Student: How does a small protein grip an exposed beta strand, where backbone groups need hydrogen bonds and greasy side chains lie close to acidic loops? The target is a DUF4286 domain-containing protein from Capnocytophaga, and the binder is an 84-residue minibinder.

Target: MYIYNLTAVIDESVFEAWQQWLAHSYLPAVNASALVDNVQIMRVLDSTERHYAIHHEISSAANLSAFLEEKIPQLLEEAAATFGEKALFFGTRLMISDKGAI

Starting binder: QRSIRALLGLAAPEPDREEVTVSGDLNVAGRRYLATLTQAIKDGFHYVFAEIRPDKNAPARRRLFRAPFPEDISIRQVIEEVLR

Co-folded model of the target and the binder:
Amino acid sequence: MYIYNLTAVIDESVFEAWQQWLAHSYLPAVNASALVDNVQIMRVLDSTERHYAIHHEISSAANLSAFLEEKIPQLLEEAAATFGEKALFFGTRLMISDKGAI
Amino acid sequence: QRSIRALLGLAAPEPDREEVTVSGDLNVAGRRYLATLTQAIKDGFHYVFAEIRPDKNAPARRRLFRAPFPEDISIRQVIEEVLR
């Protein structure tokens, strides 16, 4: 199983608008893609900035590639048009290691 | 340190690592970059070393940032200064 972690660093001046975009545009589009099995949104504690980690659980390498090549670029372009430099995103690909696998 | 760990989306912070490196895709205002950030605490200072390039084939821009510990180093400011 794969995790795509998208870290968002959001300027305070656009934070409320970003939360609305996340709820009304980002998450519905991710869910409609059917490429992501689950999304978990976490606030990074002890940050002086609005830091969020968005974990996307993805079951296959094909779905991960499709998400990163097709969906993420479209969504981040929307964010750029709305928030400009006030929303910064950093994406990391992870694979869950199953220590119980033989 | 919190800011580097946040880029990895870690649910539990790692104990007492003197150097942490993370690499990934950076997006700022619709522009895509490949970024590697290294964080260390040494001799009472907090260091962040940033390497940012527009793609795998381009040369990286590199900057070292330093602040007296426990002062935080803003990841946003690091990225802005590297890309200036």
């Amino acid at each position: 199983m794969y995790i795509y972690n998208l870290t968002a660093v959001i300027d305070e001046s656009v934070f409320e608008a970003w939360q609305q975009w996340l709820a009304h545009s980002y998450l519905p589009a991710v869910n409609a893609s059917a490429l992501v099995d689950n999304v978990q949104i976490m606030r990074v504690l002890d940050s002086t900035e609005r830091h969020y980690a968005i974990h996307h659980e993805i079951s296959s390498a094909a779905n991960l590639s499709a998400f990163l090549e097709e969906k993420i670029p479209q969504l981040l372009e929307e964010a750029a048009a709305t928030f400009g430099e006030k929303a910064l995103f950093f994406g990391t690909r992870l694979m869950i290691s199953d220590k119980g696998a033989i | 340190q919190r800011s580097i760990r946040a880029l990895l989306g870690l649910a539990a912070p790692e104990p007492d690592r003197e150097e942490v490196t993370v690499s990934g895709d950076l997006n700022v205002a619709g522009r895509r970059y490949l970024a590697t950030l290294t964080q260390a605490i040494k001799d009472g200072f907090h260091y962040v070393f940033a390497e940012i390039r527009p793609d795998k084939n381009a040369p990286a821009r590199r900057r070292l940032f330093r602040a007296p510990f426990p002062e935080d180093i803003s990841i946003r400011q690091v990225i802005e200064e590297v890309l200036r």

Tutor: It has to match both shape and polarity, so we compare each step's edits with the running best. All the structures and binding effects here are computed rather than measured.

Student: How would binding shift if the binder took on asparagine in place of Leu8?

Tutor: It is predicted to strengthen, and the edit is kept. Either residue at this loop position only grazes the target's Asn5, His55, Thr92 and Leu94. The new contacts arise elsewhere: binder Val28 meets target Glu85, binder Arg76 meets target Asp11, and binder Ile75 makes a backbone hydrogen bond to target Glu49. The benefit may therefore be indirect.

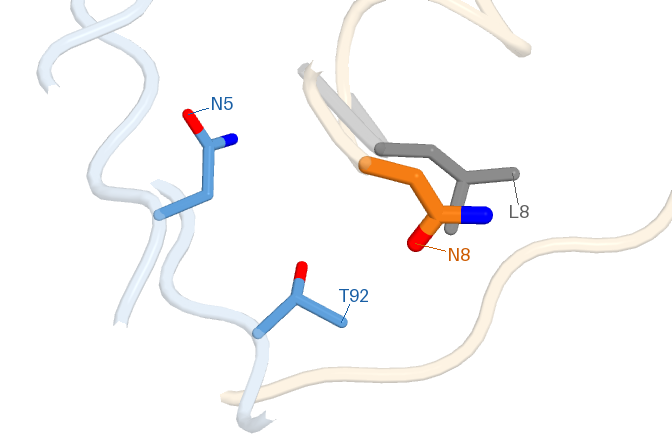
Asparagine (orange) in place of Leu8 (gray), with target Asn5 and Thr92 (blue). Each close-up shows one of several predicted models, with close polar atoms joined by dashes; a bond that most other predictions lack is treated as absent in the text.

Student: Which direction does binding move with serine in place of Leu7?

Tutor: Downward, in the prediction, so leucine stays. From its loop, Leu7 rests against target Thr7 and Phe90 and makes backbone hydrogen bonds to target Asn5, Thr7 and Thr92. Serine keeps no lasting contact and the binder shifts, suggesting that the larger, nonpolar side chain helps seat this loop.

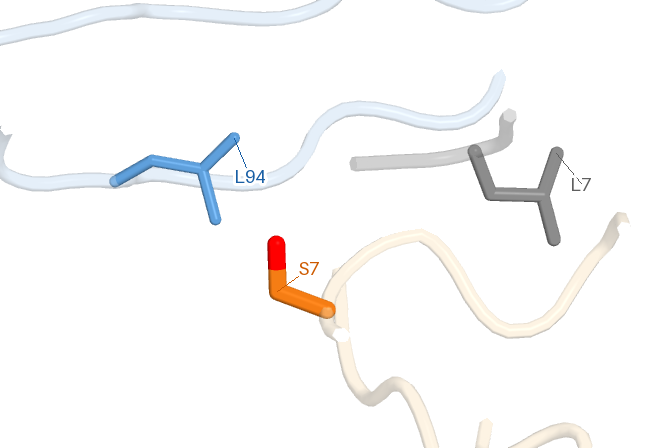
Serine in place of Leu7, with target Leu94 and the old binder laid onto the new pose.

Student: Does histidine in place of Gly30 reduce the binder's hold?

Tutor: Yes, the predicted hold is greatly reduced, and glycine stays. This loop glycine lies just within reach of target Ala80. With histidine, the binder cannot be placed reliably. Perhaps the ring lacks room, or the loop needs a backbone shape that glycine adopts more easily.

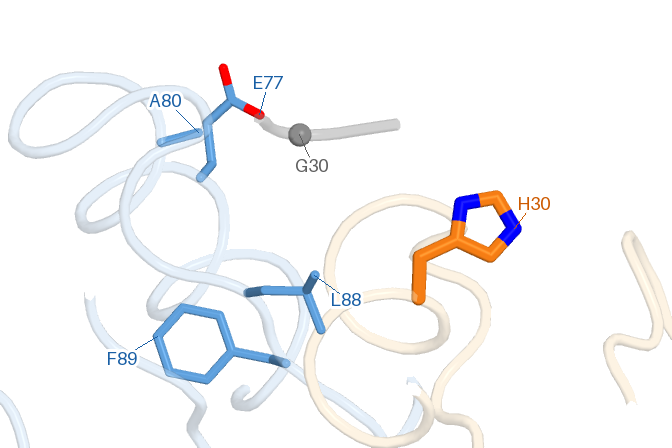
Histidine in place of Gly30, laid onto the earlier pose, with target Glu77, Ala80, Leu88 and Phe89.

Student: How would binding respond to asparagine in place of Asp25?

Tutor: It is expected to weaken, so aspartate remains. Both residues, in the binder's first strand, pair backbone to backbone with target Gly91. Binder Leu7 loses its hydrogen bond and packing with target Thr7, but the contact at the edited position does not explain the decline.

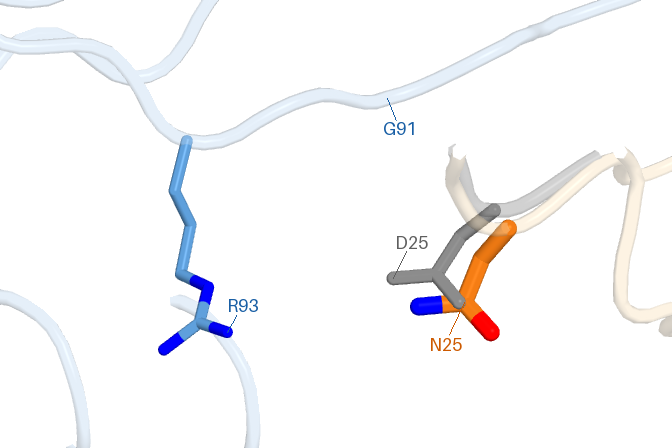
Asparagine in place of Asp25, with target Gly91 and Arg93.

Student: Which way does binding go with glutamate in place of Leu26?

Tutor: Sharply downward, as modelled, and the edit is dropped. Leu26, on the first strand, lies against target Leu88 and Phe90, whereas the glutamate variant finds no dependable arrangement on the target. Pressing a charge against those nonpolar side chains would probably strip away its water with little in return.

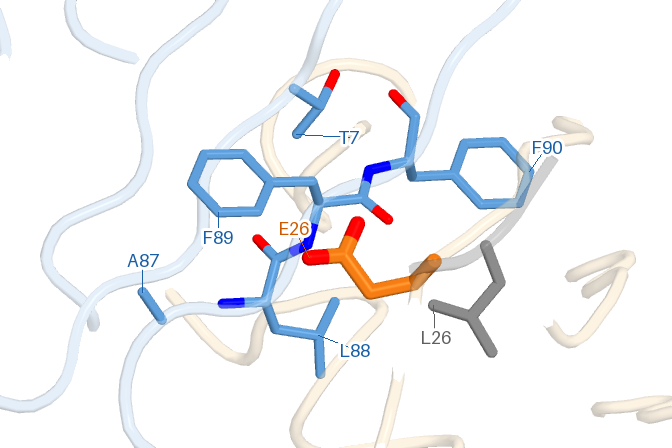
Glutamate in place of Leu26, laid onto the earlier pose, with target Leu88, Phe89 and Phe90.

Student: Does leucine in place of Asn27, together with asparagine in place of Ile75, loosen the hold?

Tutor: Yes, the computed hold is far weaker, and neither is kept. Binder Asn27 touches target Leu76 and pairs with the backbone of target Phe89, while Ile75, in the binder's helix, has its backbone bond to target Glu49. The variant's placement is uncertain, and we cannot assign the loss to either edit alone.

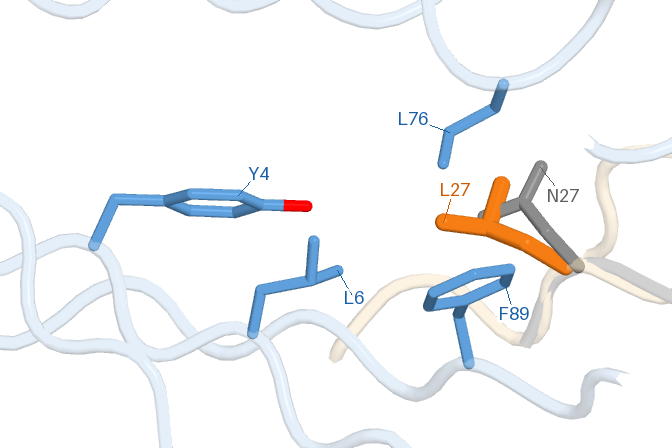
Leucine in place of Asn27, with target Tyr4, Leu6, Leu76 and Phe89.

Student: How would binding shift with phenylalanine in place of both Leu37 and Ile75?

Tutor: It is predicted to strengthen, and both join the running best. On the binder's second strand, Leu37 has no stable contact, but Phe37 reaches target Phe90. Binder Phe75 trades the bond to target Glu49 for packing against target Val9 and Phe90. Fuller cover of this nonpolar patch plausibly outweighs the contacts lost between binder Leu7 and target Thr7, and binder Leu26 and target Leu88. This step alone cannot divide the credit.

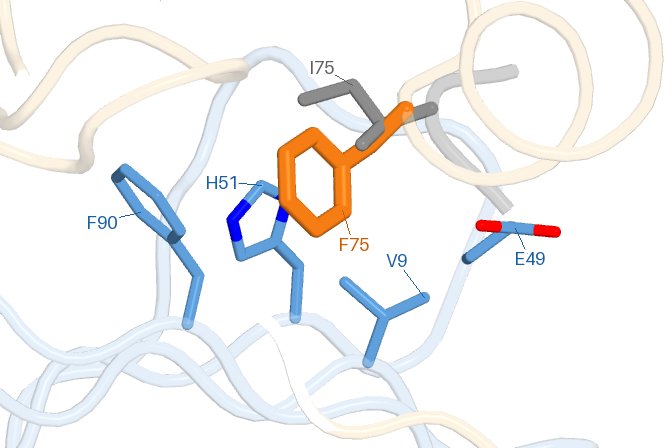
Phenylalanine in place of Ile75, with target Val9, Glu49, His51 and Phe90.

Student: Which direction does binding take with phenylalanine in place of Leu26?

Tutor: Steeply downward, by prediction, so leucine stays. In the running best, Leu26 only brushes target Phe89 and Phe90. The ring gains contact with target Leu88, so the contacts do not explain the drop. Its bulk or rigidity may fit poorly here.

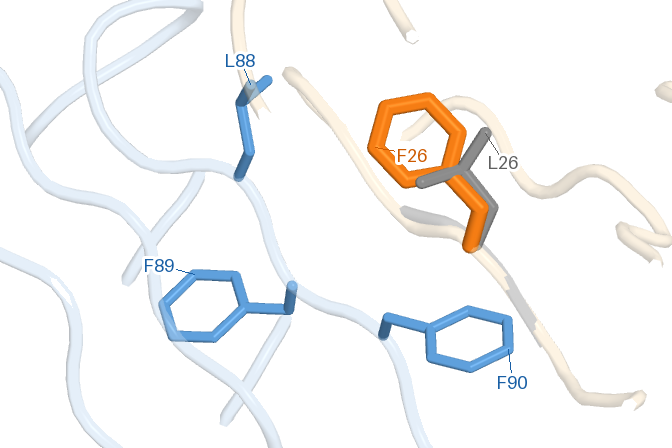
Phenylalanine in place of Leu26, with target Leu88, Phe89 and Phe90.

Student: Does tyrosine in place of Leu10 weaken the grip?

Tutor: No, the modelled grip is about the same, and the running best stands. This loop leucine leans on target Leu94, while tyrosine has no consistent partner. That contact seems to contribute little.

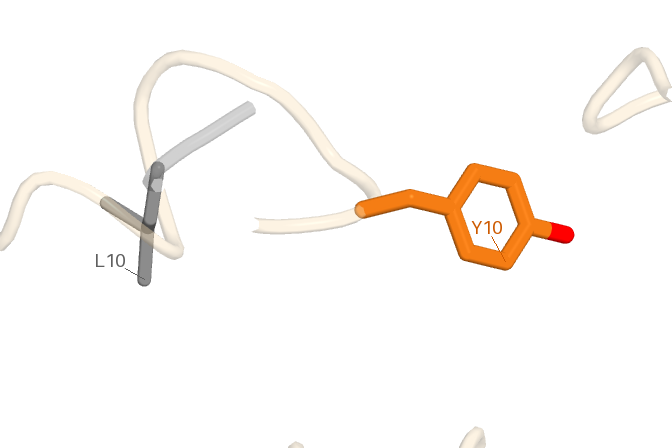
Tyrosine in place of Leu10, with the old binder laid onto the new pose and no target residue near enough to draw.

Student: What would happen to binding with lysine in place of Arg31?

Tutor: It is expected to stay much the same, so arginine remains. Arg31, on the second strand, forms a salt bridge with target Glu85 that lysine does not maintain. Salt bridges open to water often yield little net benefit, which may be the case here.

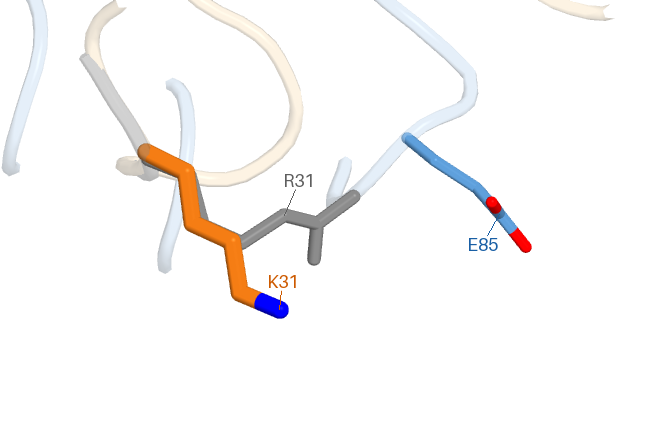
Lysine in place of Arg31, with target Glu85.

Student: Where does binding move with isoleucine back in place of Phe75?

Tutor: Hardly anywhere in the prediction, and Phe75 is retained. Isoleucine still touches target Val9, with target His51 replacing Phe90 as its other partner. Since binder Phe37 is still present, this suggests that it supplies most of the gain from the paired phenylalanines.

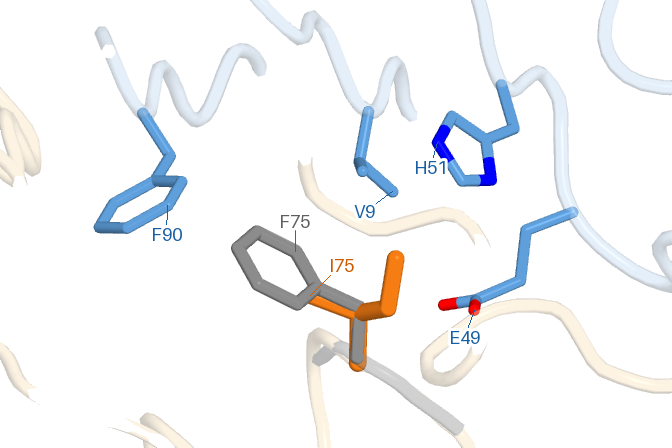
Isoleucine in place of Phe75, with target Val9, Glu49, His51 and Phe90.

Student: Does leucine in place of Val22 reduce the hold?

Tutor: No, the predicted hold is essentially unaffected, and valine stays. From the first strand, Val22 sits against target Phe90 and Thr92. Leucine only skims Phe90, so close packing from this position appears dispensable.

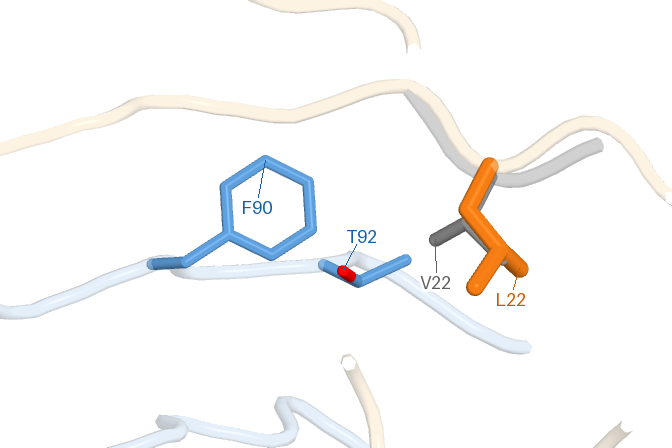
Leucine in place of Val22, with target Phe90 and Thr92.

Student: How would binding change with histidine in place of Asn27?

Tutor: Very little, as computed, so the edit is not kept. Histidine preserves the contact with target Leu76 and the backbone bond to target Phe89, and adds packing against Phe89. Meanwhile, binder Arg31 loses its salt bridge to target Glu85. These changes may be minor, or may cancel.

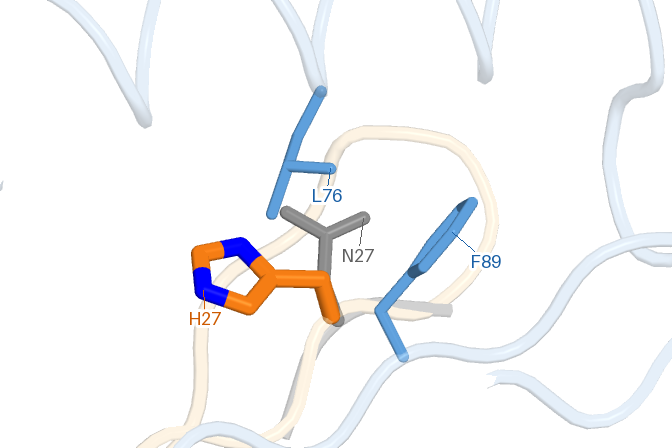
Histidine in place of Asn27, with target Leu76 and Phe89.

Student: Which way does binding move with glutamine in place of Ala29?

Tutor: Downward, in the model, and alanine remains. This loop alanine nestles against target Gly84 and Glu85. Glutamine touches and hydrogen-bonds to Glu85 but gives up Gly84, while binder Arg31 loses its salt bridge and binder Val22 leaves target Thr92. The new bond apparently does not repay the disturbance.

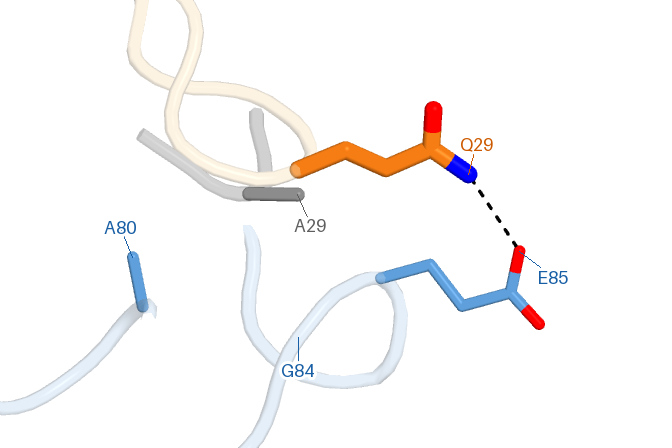
Glutamine in place of Ala29, with target Ala80, Gly84 and Glu85.

Student: Does methionine in place of Leu26 lessen the hold?

Tutor: Yes, the predicted hold is reduced, so leucine stays. Both make only glancing contact with target Phe89 and Phe90, which leaves the difference unexplained. Taken with glutamate and phenylalanine, it suggests a preference for leucine's compact, branched shape as well as its nonpolar character.

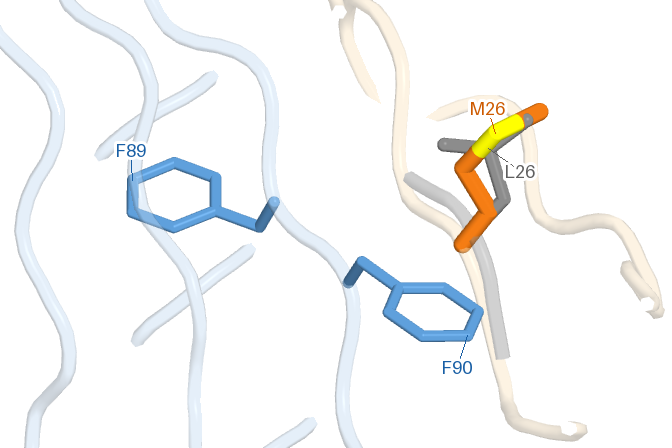
Methionine in place of Leu26, with target Phe89 and Phe90.

Student: How would binding shift with glycine in place of Asp25?

Tutor: No real shift is predicted, and aspartate is retained. The backbone bond to target Gly91 survives without a side chain. The negative charge thus seems unnecessary, and its removal alone cannot account for asparagine's poorer showing.

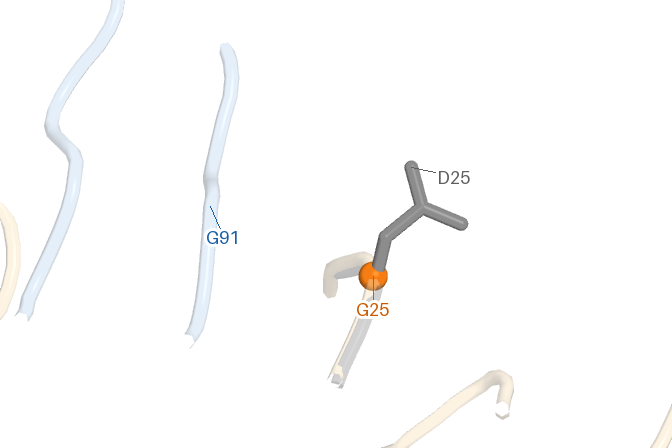
Glycine in place of Asp25, with target Gly91.

Student: Which direction does binding go with phenylalanine in place of Gly24 and valine in place of Arg76?

Tutor: Far downward, by prediction, and both are discarded. Gly24, on the first strand, lightly touches target Phe90 and Gly91. Arg76, on the helix, forms a salt bridge with target Glu49, hydrogen-bonds to the backbone of target Glu85 and Lys86, and lies against target Leu88. The variant has no trustworthy placement. Valine cannot replace those polar bonds, and a ring might crowd the strand, but either edit or both could be responsible.

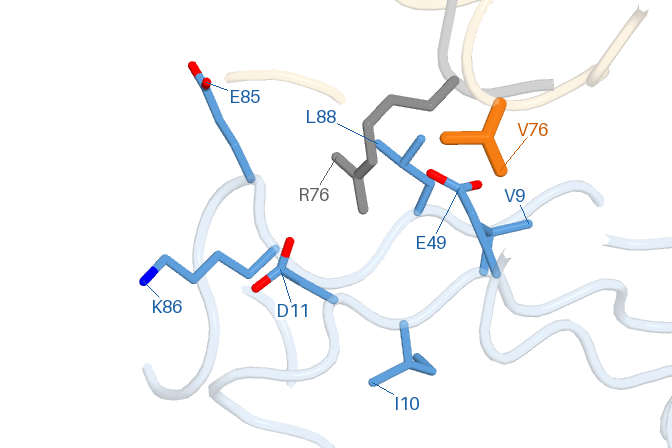
Valine in place of Arg76, laid onto the earlier pose, with target Val9, Glu49, Glu85, Lys86 and Leu88.

Student: Does tryptophan in place of Asn27 reduce the hold?

Tutor: No, the predicted hold becomes firmer, and the edit is kept. Tryptophan retains the backbone bond to target Phe89 and spreads across target Ile72, Pro73, Leu76 and Phe89, where asparagine's packing reaches only Leu76. Its broad ring spans the target's helix and strand, which probably outweighs the loss of binder Ala29's packing and binder Arg31's salt bridge.

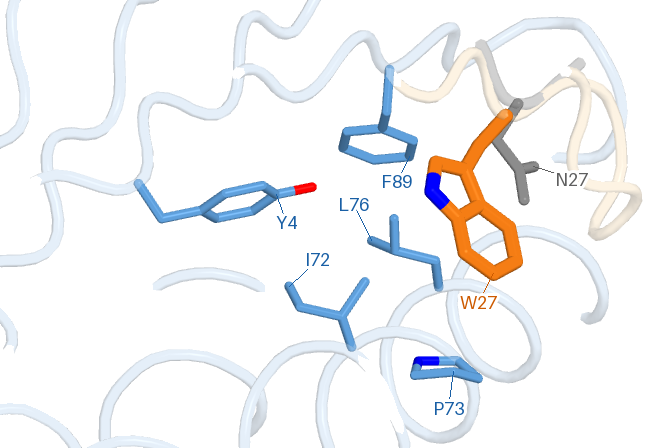
Tryptophan in place of Asn27, with target Tyr4, Ile72, Pro73, Leu76 and Phe89.

Student: Which design is best overall?

Tutor: The one carrying Asn8, Trp27, Phe37 and Phe75. It is predicted to bind far better than the start, with a confidently modelled interface.

Its sequence is: QRSIRALNGLAAPEPDREEVTVSGDLWVAGRRYLATFTQAIKDGFHYVFAEIRPDKNAPARRRLFRAPFPEDISFRQVIEEVLR

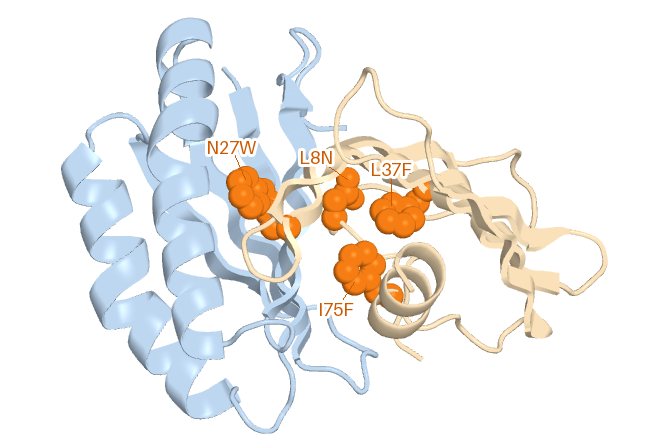
The final complex, with the target pale blue, the binder pale orange and side chains that differ from the start as orange spheres.

Student: So what does this target want from a binder?

Tutor: The predictions favor a strand whose positions 25 and 27 pair with the backbone of target Gly91 and Phe89, surrounded by well-fitted nonpolar side chains. A broad aromatic at binder position 27 reaches the target's helix. Binder Phe37, Leu26 and Val22 gather on target Phe90, binder Val28 covers target Leu88, and either phenylalanine or isoleucine at binder position 75 meets target Val9. Binder Arg76 adds hydrogen bonds to the target's backbone, although no step isolates its worth.

In the binder's loops, they favor leucine at 7, asparagine at 8 and small residues at 29 and 30. They argue against serine at 7, asparagine at 25, and a charged, aromatic or more flexible replacement for Leu26. An added contact alone is no promise of better predicted binding, since the side chain must also suit its surroundings.